The target is a STAS/SEC14 domain-containing protein from Alphaproteobacteria.

Target sequence: MLQTAHDPDTDGRVVFELQEDGILVVRYTGDITLDLTEKSGDILLQHIAAGIRRILFDVAGCTPVFTPVSVLDEVRRIGRAAGKEARFCYLAPENMFTRHFMLIEAAAFNDGINVKFLADENEAKAWLIGD

Starting minibinder sequence: SMTPEEKRKTVEKFKIIMNKLKGLFKEVKAEGDEDWVVEVKEIIRWLKKRLLAVMAQGLSDDVGAIAEQVLKEMNEVLNQ

Predicted structure:
Amino acid sequence: MLQTAHDPDTDGRVVFELQEDGILVVRYTGDITLDLTEKSGDILLQHIAAGIRRILFDVAGCTPVFTPVSVLDEVRRIGRAAGKEARFCYLAPENMFTRHFMLIEAAAFNDGINVKFLADENEAKAWLIGD
Amino acid sequence: SMTPEEKRKTVEKFKIIMNKLKGLFKEVKAEGDEDWVVEVKEIIRWLKKRLLAVMAQGLSDDVGAIAEQVLKEMNEVLNQ
Repeated sequence: MLQTAHDPDTDGRVVFELQEDGILVVRYTGDITLDLTEKSGDILLQHIAAGIRRILFDVAGCTPVFTPVSVLDEVRRIGRAAGKEARFCYLAPENMFTRHFMLIEAAAFNDGINVKFLADENEAKAWLIGD
Repeated sequence: SMTPEEKRKTVEKFKIIMNKLKGLFKEVKAEGDEDWVVEVKEIIRWLKKRLLAVMAQGLSDDVGAIAEQVLKEMNEVLNQ
């Protein structure tokens, strides 16, 4: 069963798919507002509470439309729940890893959260599974 | 407490992250985007606090030299 969240005021959507390899794939499309980020964060936290520790954020199809402060707050909230054993990978073409993602990387590093940014899905999944 | 290898990897990550943030700071400052200037400085202040804590645990000479250069770069941005 796919879980979705969408923003009634924009074309923003988030789709959650737990794959058989144990990776939770979270696909973002359209304009991603703060409200949508918080809703999708709540869904992500449910999966983390259920034991999921390997998360792939597919962000190639989206545009963040929220402030940089909101990004940092959300990274901290999710990182606390997931802990240092979790791995998060952001997937997009390299030229799309702009300002918001630089802040995500810095914040995750400062809190000791395992985050990586990759352009190739096979490489991303290999890193998420480990070794 | 961190092993010497963990300290080295951490300091090297600080260098990589700070290089990216320096580029971002230059870009947003040239644009006159004061909200982004403030936020980039805030994350650098957070990173600086952690870097100083790592340095206080004691570093080898070569890792310490890297950490000192990163700290200098942080202070240069924060003083702008």

All structures and outcomes described here are computed predictions, and none has been measured in an experiment.

## Mutant 1: L47P

Does the binder hold the target more tightly with L47P? Seemingly not; its predicted grip is far looser than that of the starting design, our first reference. Binder L47, in helix 2, rests against target F109 and N110, whereas the proline mutant cannot be placed on the target reliably. Proline lacks a backbone amide hydrogen, so it probably disturbs the helix as well as removing leucine's nonpolar surface.

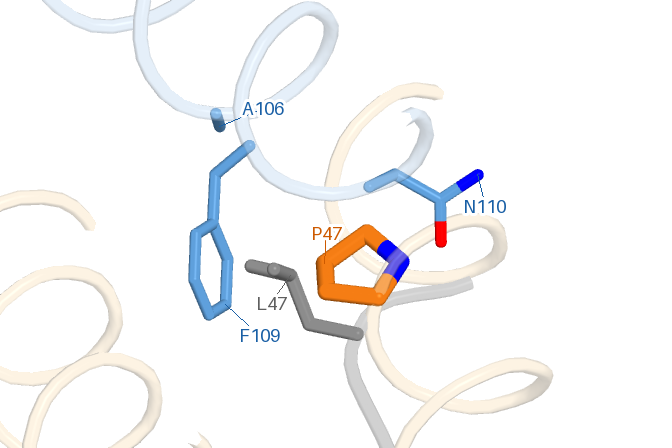
L47P near target A106, F109 and N110, with the old side chain gray, the new one orange and target residues blue. Throughout, dashed lines are the polar contacts of just the one model drawn; the text follows the consensus of the predictions, so the two can differ.

## Mutant 2: R50Q

Does R50Q make a better or a worse binder? A much worse one, by prediction. Both arginine and glutamine lie against target N110, and binder E39 even gains hydrogen bonds to target T67 and the V69 backbone. Arginine's charge or reach may matter, but the contacts do not explain the drop.

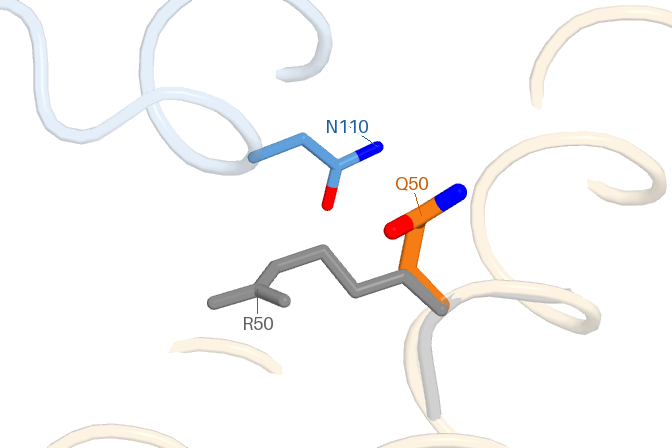
R50Q beside target N110, with the old binder laid onto the new pose.

## Mutant 3: W46Q

What does W46Q do to binding? Predicted binding improves, and this mutant becomes the reference. Binder W46 leans on target R76, while glutamine forms a hydrogen bond with it. A polar partner may suit this arginine better than a bulky ring does.

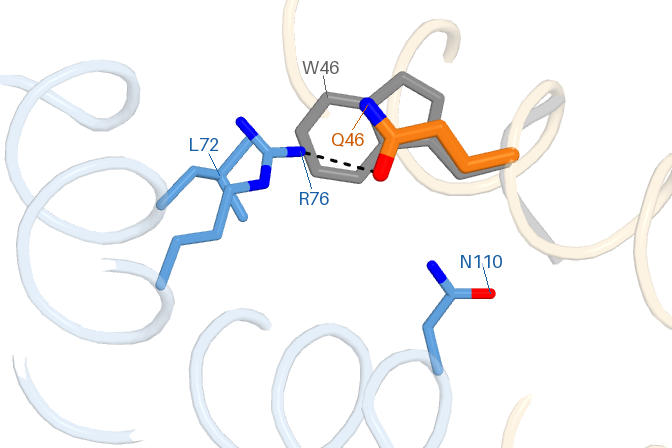
W46Q with target L72, R76 and N110.

## Mutant 4: L21Y

Is L21Y tolerated without loss of affinity? No, computed affinity falls sharply. Binder L21, in helix 1, touches target A106. Tyrosine also reaches target M102 and L103 and hydrogen-bonds to their backbone, but binder I17, W36 and E39 lose contact with target A106, H100 and P68, respectively. The larger ring seems to make its contacts at the expense of the surrounding fit.

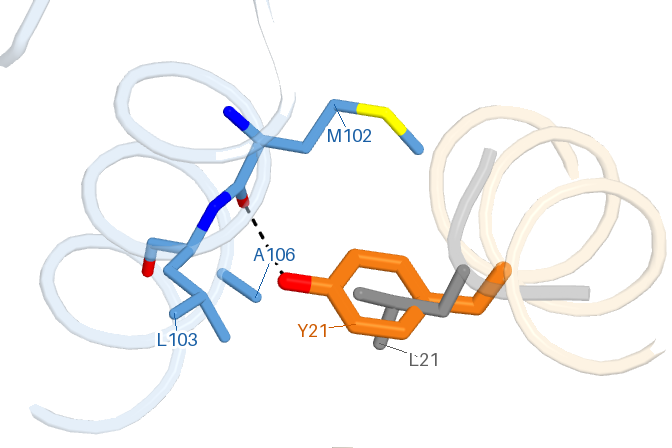
L21Y with target M102, L103 and A106.

## Mutant 5: K13W

How does K13W stack up against the reference? Far behind it in predicted binding. In the reference, binder K13 lies against target F109 and forms a salt bridge with target E105. Tryptophan keeps only the F109 contact. The lost charge may contribute, as may the difficulty of fitting a rigid ring in place of a flexible chain.

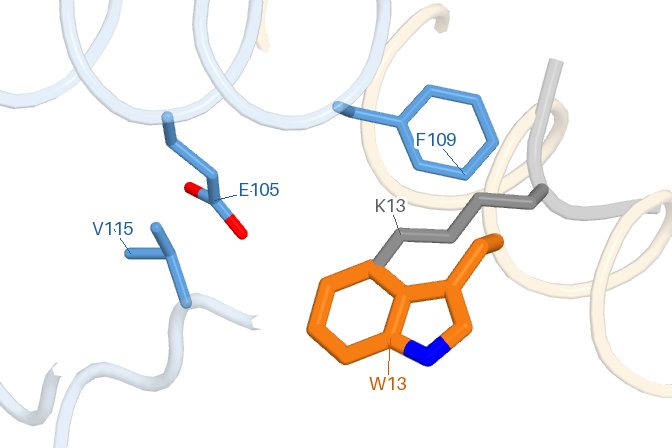
K13W with target E105, F109 and V115.

## Mutant 6: E31D

Does the E31D mutant grip the target more firmly? Seemingly not; its modelled grip stays similar, and the reference stands. The shorter acid preserves the salt bridge to target R99, which also pairs with binder D33. Either length appears adequate to present the charge.

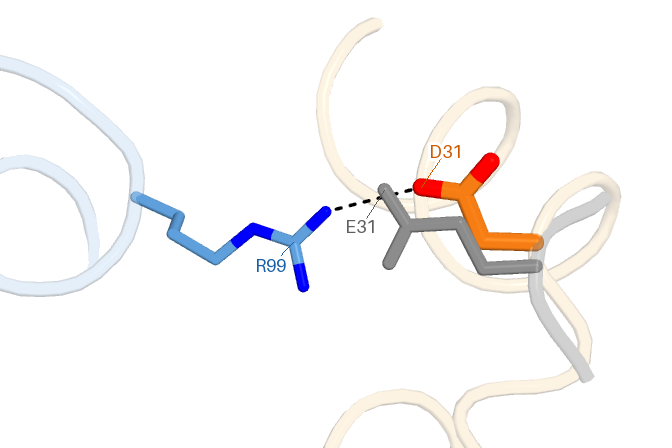
E31D beside target R99.

## Mutant 7: V28E

Is the binder better or worse with V28E? It is predicted to be worse. Binder V28 only grazes target R99, whereas glutamate forms a salt bridge with it. Among other shifts, binder W36 loses target H100 and binder E39 loses target P68. With binder E27 and E31 already near R99, another acid may crowd like charges and unsettle the packing.

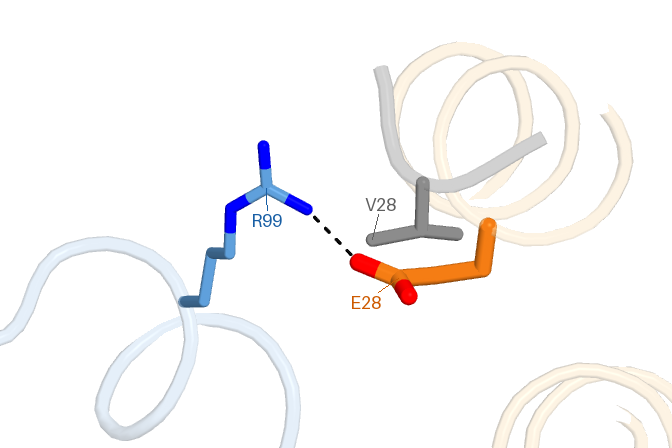
V28E beside target R99.

## Mutant 8: L21V

How does binding respond to L21V? It is impaired in the model. Valine scarcely reaches target A106, which leucine rests against, and binder I43 loses its A106 contact too. Taken with the tyrosine result, this suggests that position 21 favors a side chain of about leucine's size.

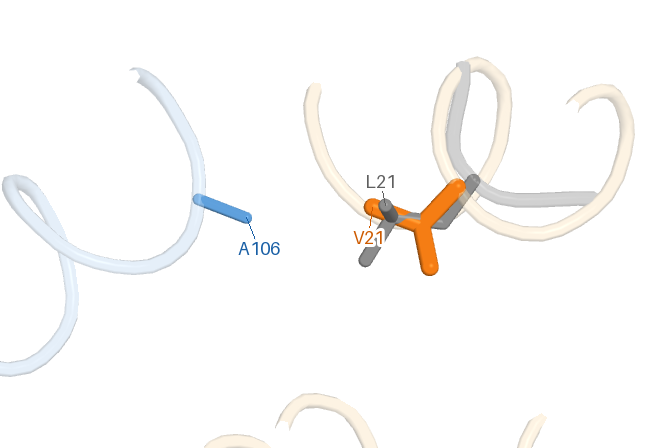
L21V beside target A106.

## Mutant 9: I43A

Can the binder take I43A without losing affinity? Yes, and predicted affinity even improves, so I43A joins W46Q in the reference. Binder I43 contacts target L103, A106 and A107, while alanine meets target L72 instead. Binder D35 and E42 also gain contacts with target V69 and L72, respectively. Less bulk may let helix 2 settle closer to that target helix.

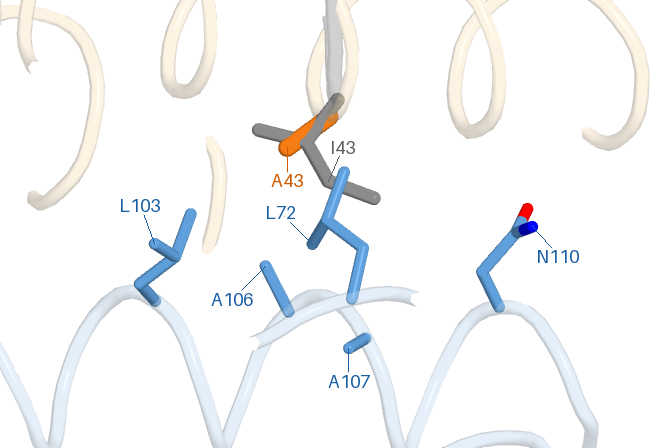
I43A among target L72, L103, A106, A107 and N110.

## Mutant 10: W36D

Where does W36D stand relative to the reference? Far behind it in computed binding. Binder W36 nestles among target P68, R99, H100 and L103. Aspartate merely brushes target T67, P68 and V69, and binder D35 loses its hold on P68 and V69. A small acid apparently cannot replace a broad ring that spans both target helices.

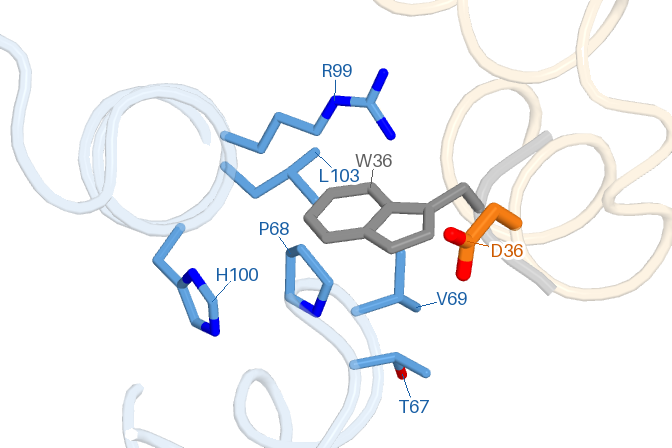
W36D with target T67, P68, V69, R99, H100 and L103.

## Mutant 11: E27D

Does E27D tighten the binder's hold? Seemingly not; the predicted hold stays similar, and the mutation is not kept. Binder E27 forms a salt bridge with target R99, which aspartate hardly reaches. The bridge from binder K13 to target E105 also goes. Binder E31 still pairs with R99, perhaps making E27 dispensable.

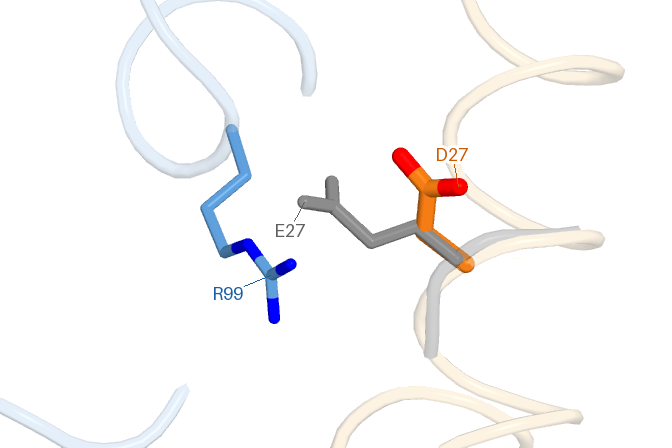
E27D beside target R99.

## Mutant 12: W36L

Does W36L yield a better or a worse binder? A far worse one, according to the prediction. Leucine makes only glancing contact with target V69, R99 and L103, in place of tryptophan's extensive packing, and binder D35 again leaves target P68 and V69. Being hydrophobic seems insufficient here without the ring's size and shape.

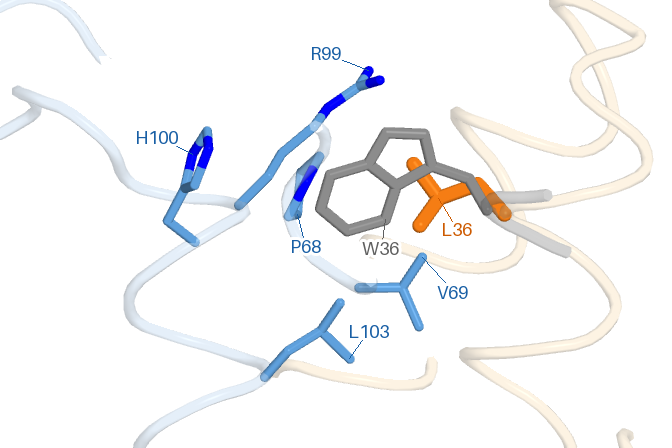
W36L with target P68, V69, R99, H100 and L103.

## Mutant 13: W36N

What is the effect of W36N on binding? Predicted binding is severely impaired. Like aspartate, asparagine only skims target T67, P68 and V69, giving up tryptophan's contacts with target R99, H100 and L103. Since acidic, aliphatic and neutral polar replacements all fare badly, the missing ring is the likeliest common cause.

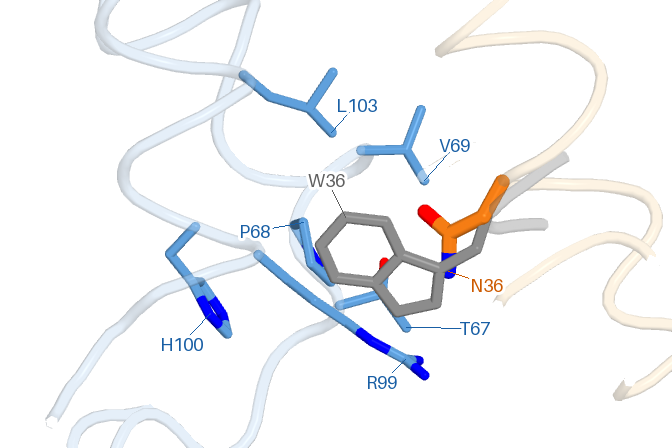
W36N with target T67, P68, V69, R99, H100 and L103.

## Mutant 14: E39D

Does affinity survive E39D intact? No, predicted affinity drops. Like glutamate, aspartate touches target P68 and V69, and it adds a hydrogen bond to the V69 backbone. Binder K13, L21 and D35 lose interactions with target E105, A106 and P68, respectively. Aspartate's poorer helix-forming tendency, or a charge held close to nonpolar residues, may outweigh the new bond.

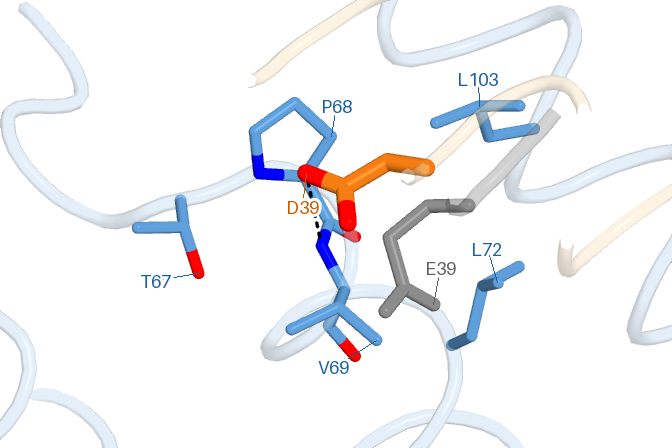
E39D with target T67, P68, V69, L72 and L103.

## Mutant 15: E39A

How does E39A compare with the reference? It comes out ahead in predicted binding and is carried forward with W46Q and I43A. Alanine retains glutamate's contacts with target P68 and V69, and binder E42 now reaches V69 too. A small, uncharged helix former plausibly suits this nonpolar patch. Binder K13 and L21 lose the same interactions as in E39D, so those losses alone are unlikely to explain that mutant's decline.

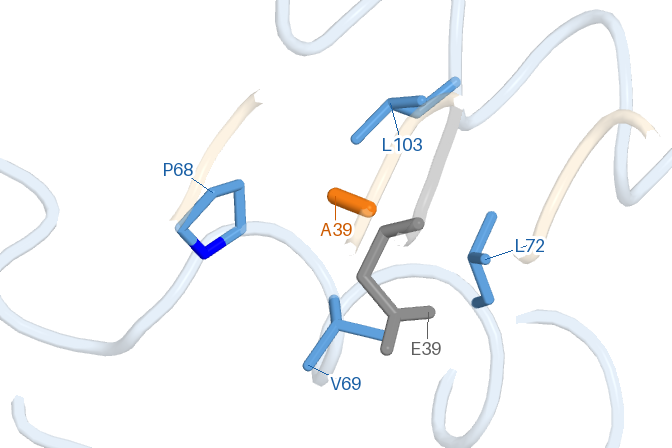
E39A with target P68, V69, L72 and L103.

## Mutant 16: K49G

Does the K49G mutant cling more tightly? Seemingly not; its computed grip is about the same, and the reference is unchanged. Neither lysine nor glycine makes lasting contact with the target from this helix 2 position, which may explain the indifference.

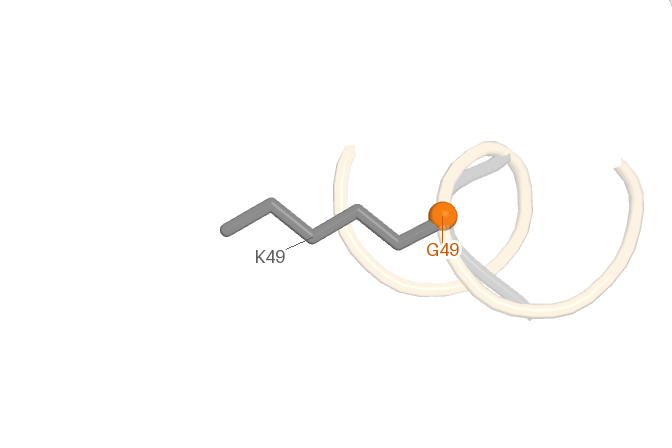
K49G, with no target residue near enough to be drawn.

## Mutant 17: L24V

Does L24V leave the binder better or worse? Neither; it is predicted to be comparable, so leucine stays. Valine preserves leucine's contacts with target R99 and M102, and binder K20 now also meets M102. The shorter side chain appears sufficient at this spot on helix 1.

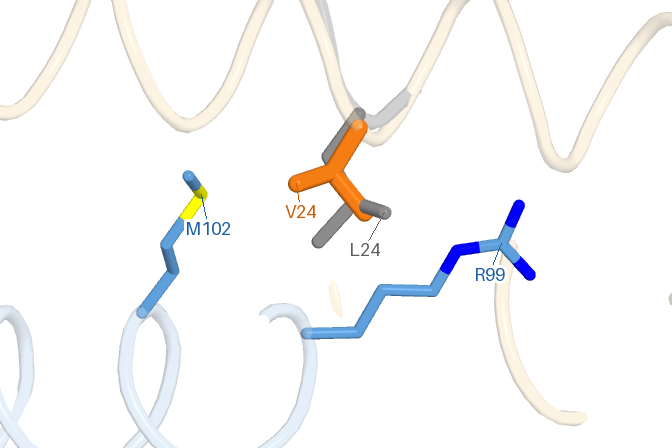
L24V with target R99 and M102.

## Mutant 18: L24S

What happens to binding with L24S? Predicted binding is essentially unchanged, and the reference is retained. Serine keeps leucine's contact with target M102 but loses target R99. Binder K20 and L21 pick up contacts with M102, and binder K13 regains its salt bridge to target E105, which may compensate.

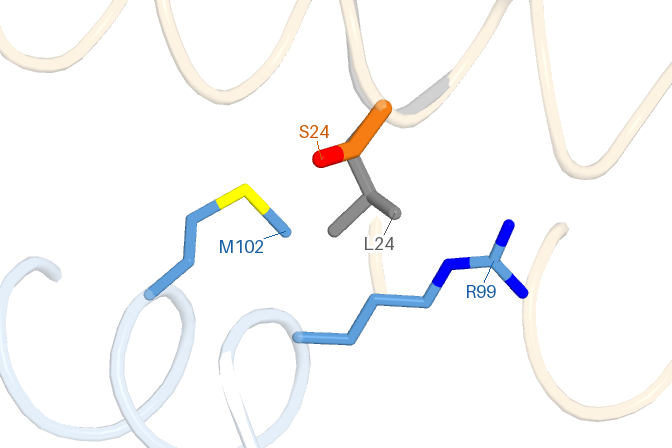
L24S with target R99 and M102.

## What this target wants from a binder

The best design carries W46Q, I43A and E39A. It is predicted to bind far better than the start, and its interface is modelled with confidence.

Final sequence: SMTPEEKRKTVEKFKIIMNKLKGLFKEVKAEGDEDWVVAVKEAIRQLKKRLLAVMAQGLSDDVGAIAEQVLKEMNEVLNQ

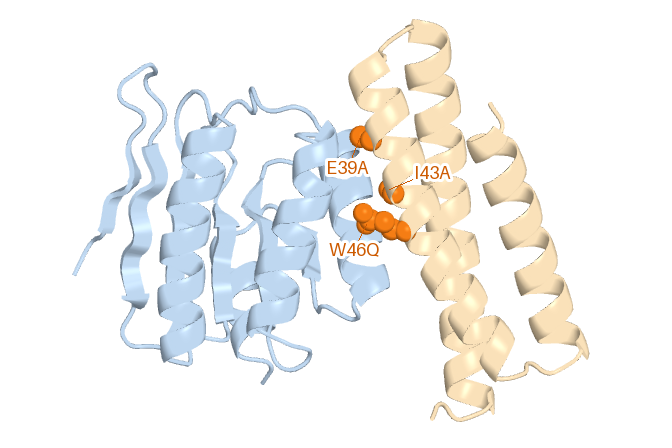
The final complex, with the target pale blue, the binder pale orange and the side chains changed by E39A, I43A and W46Q as orange spheres.

On binder helix 2, the predictions favor tryptophan at 36, against target P68, R99, H100 and L103. They prefer small, nonpolar alanines at 39 and 43, facing target P68, V69 and L72. Binder L47 and R50 are worth keeping near target N110, though each is compared with only one replacement. Glutamine is preferred to tryptophan at 46, although its hydrogen bond to target R76 is not seen in the final model.

On helix 1, binder T10, K13, F14 and I17 cover target F109, binder K20 pairs with target E105, and binder E27 and E31 pair with target R99. The predictions favor leucine at binder position 21, while tolerating shorter acids at 27 or 31 and smaller residues at 24.

They disfavor proline at 47, bulky aromatics at 13 or 21, valine at 21, aspartate at 39 and an added acid at 28. A new hydrogen bond or salt bridge does not ensure better predicted binding, so judge it together with its effect on the neighboring packing.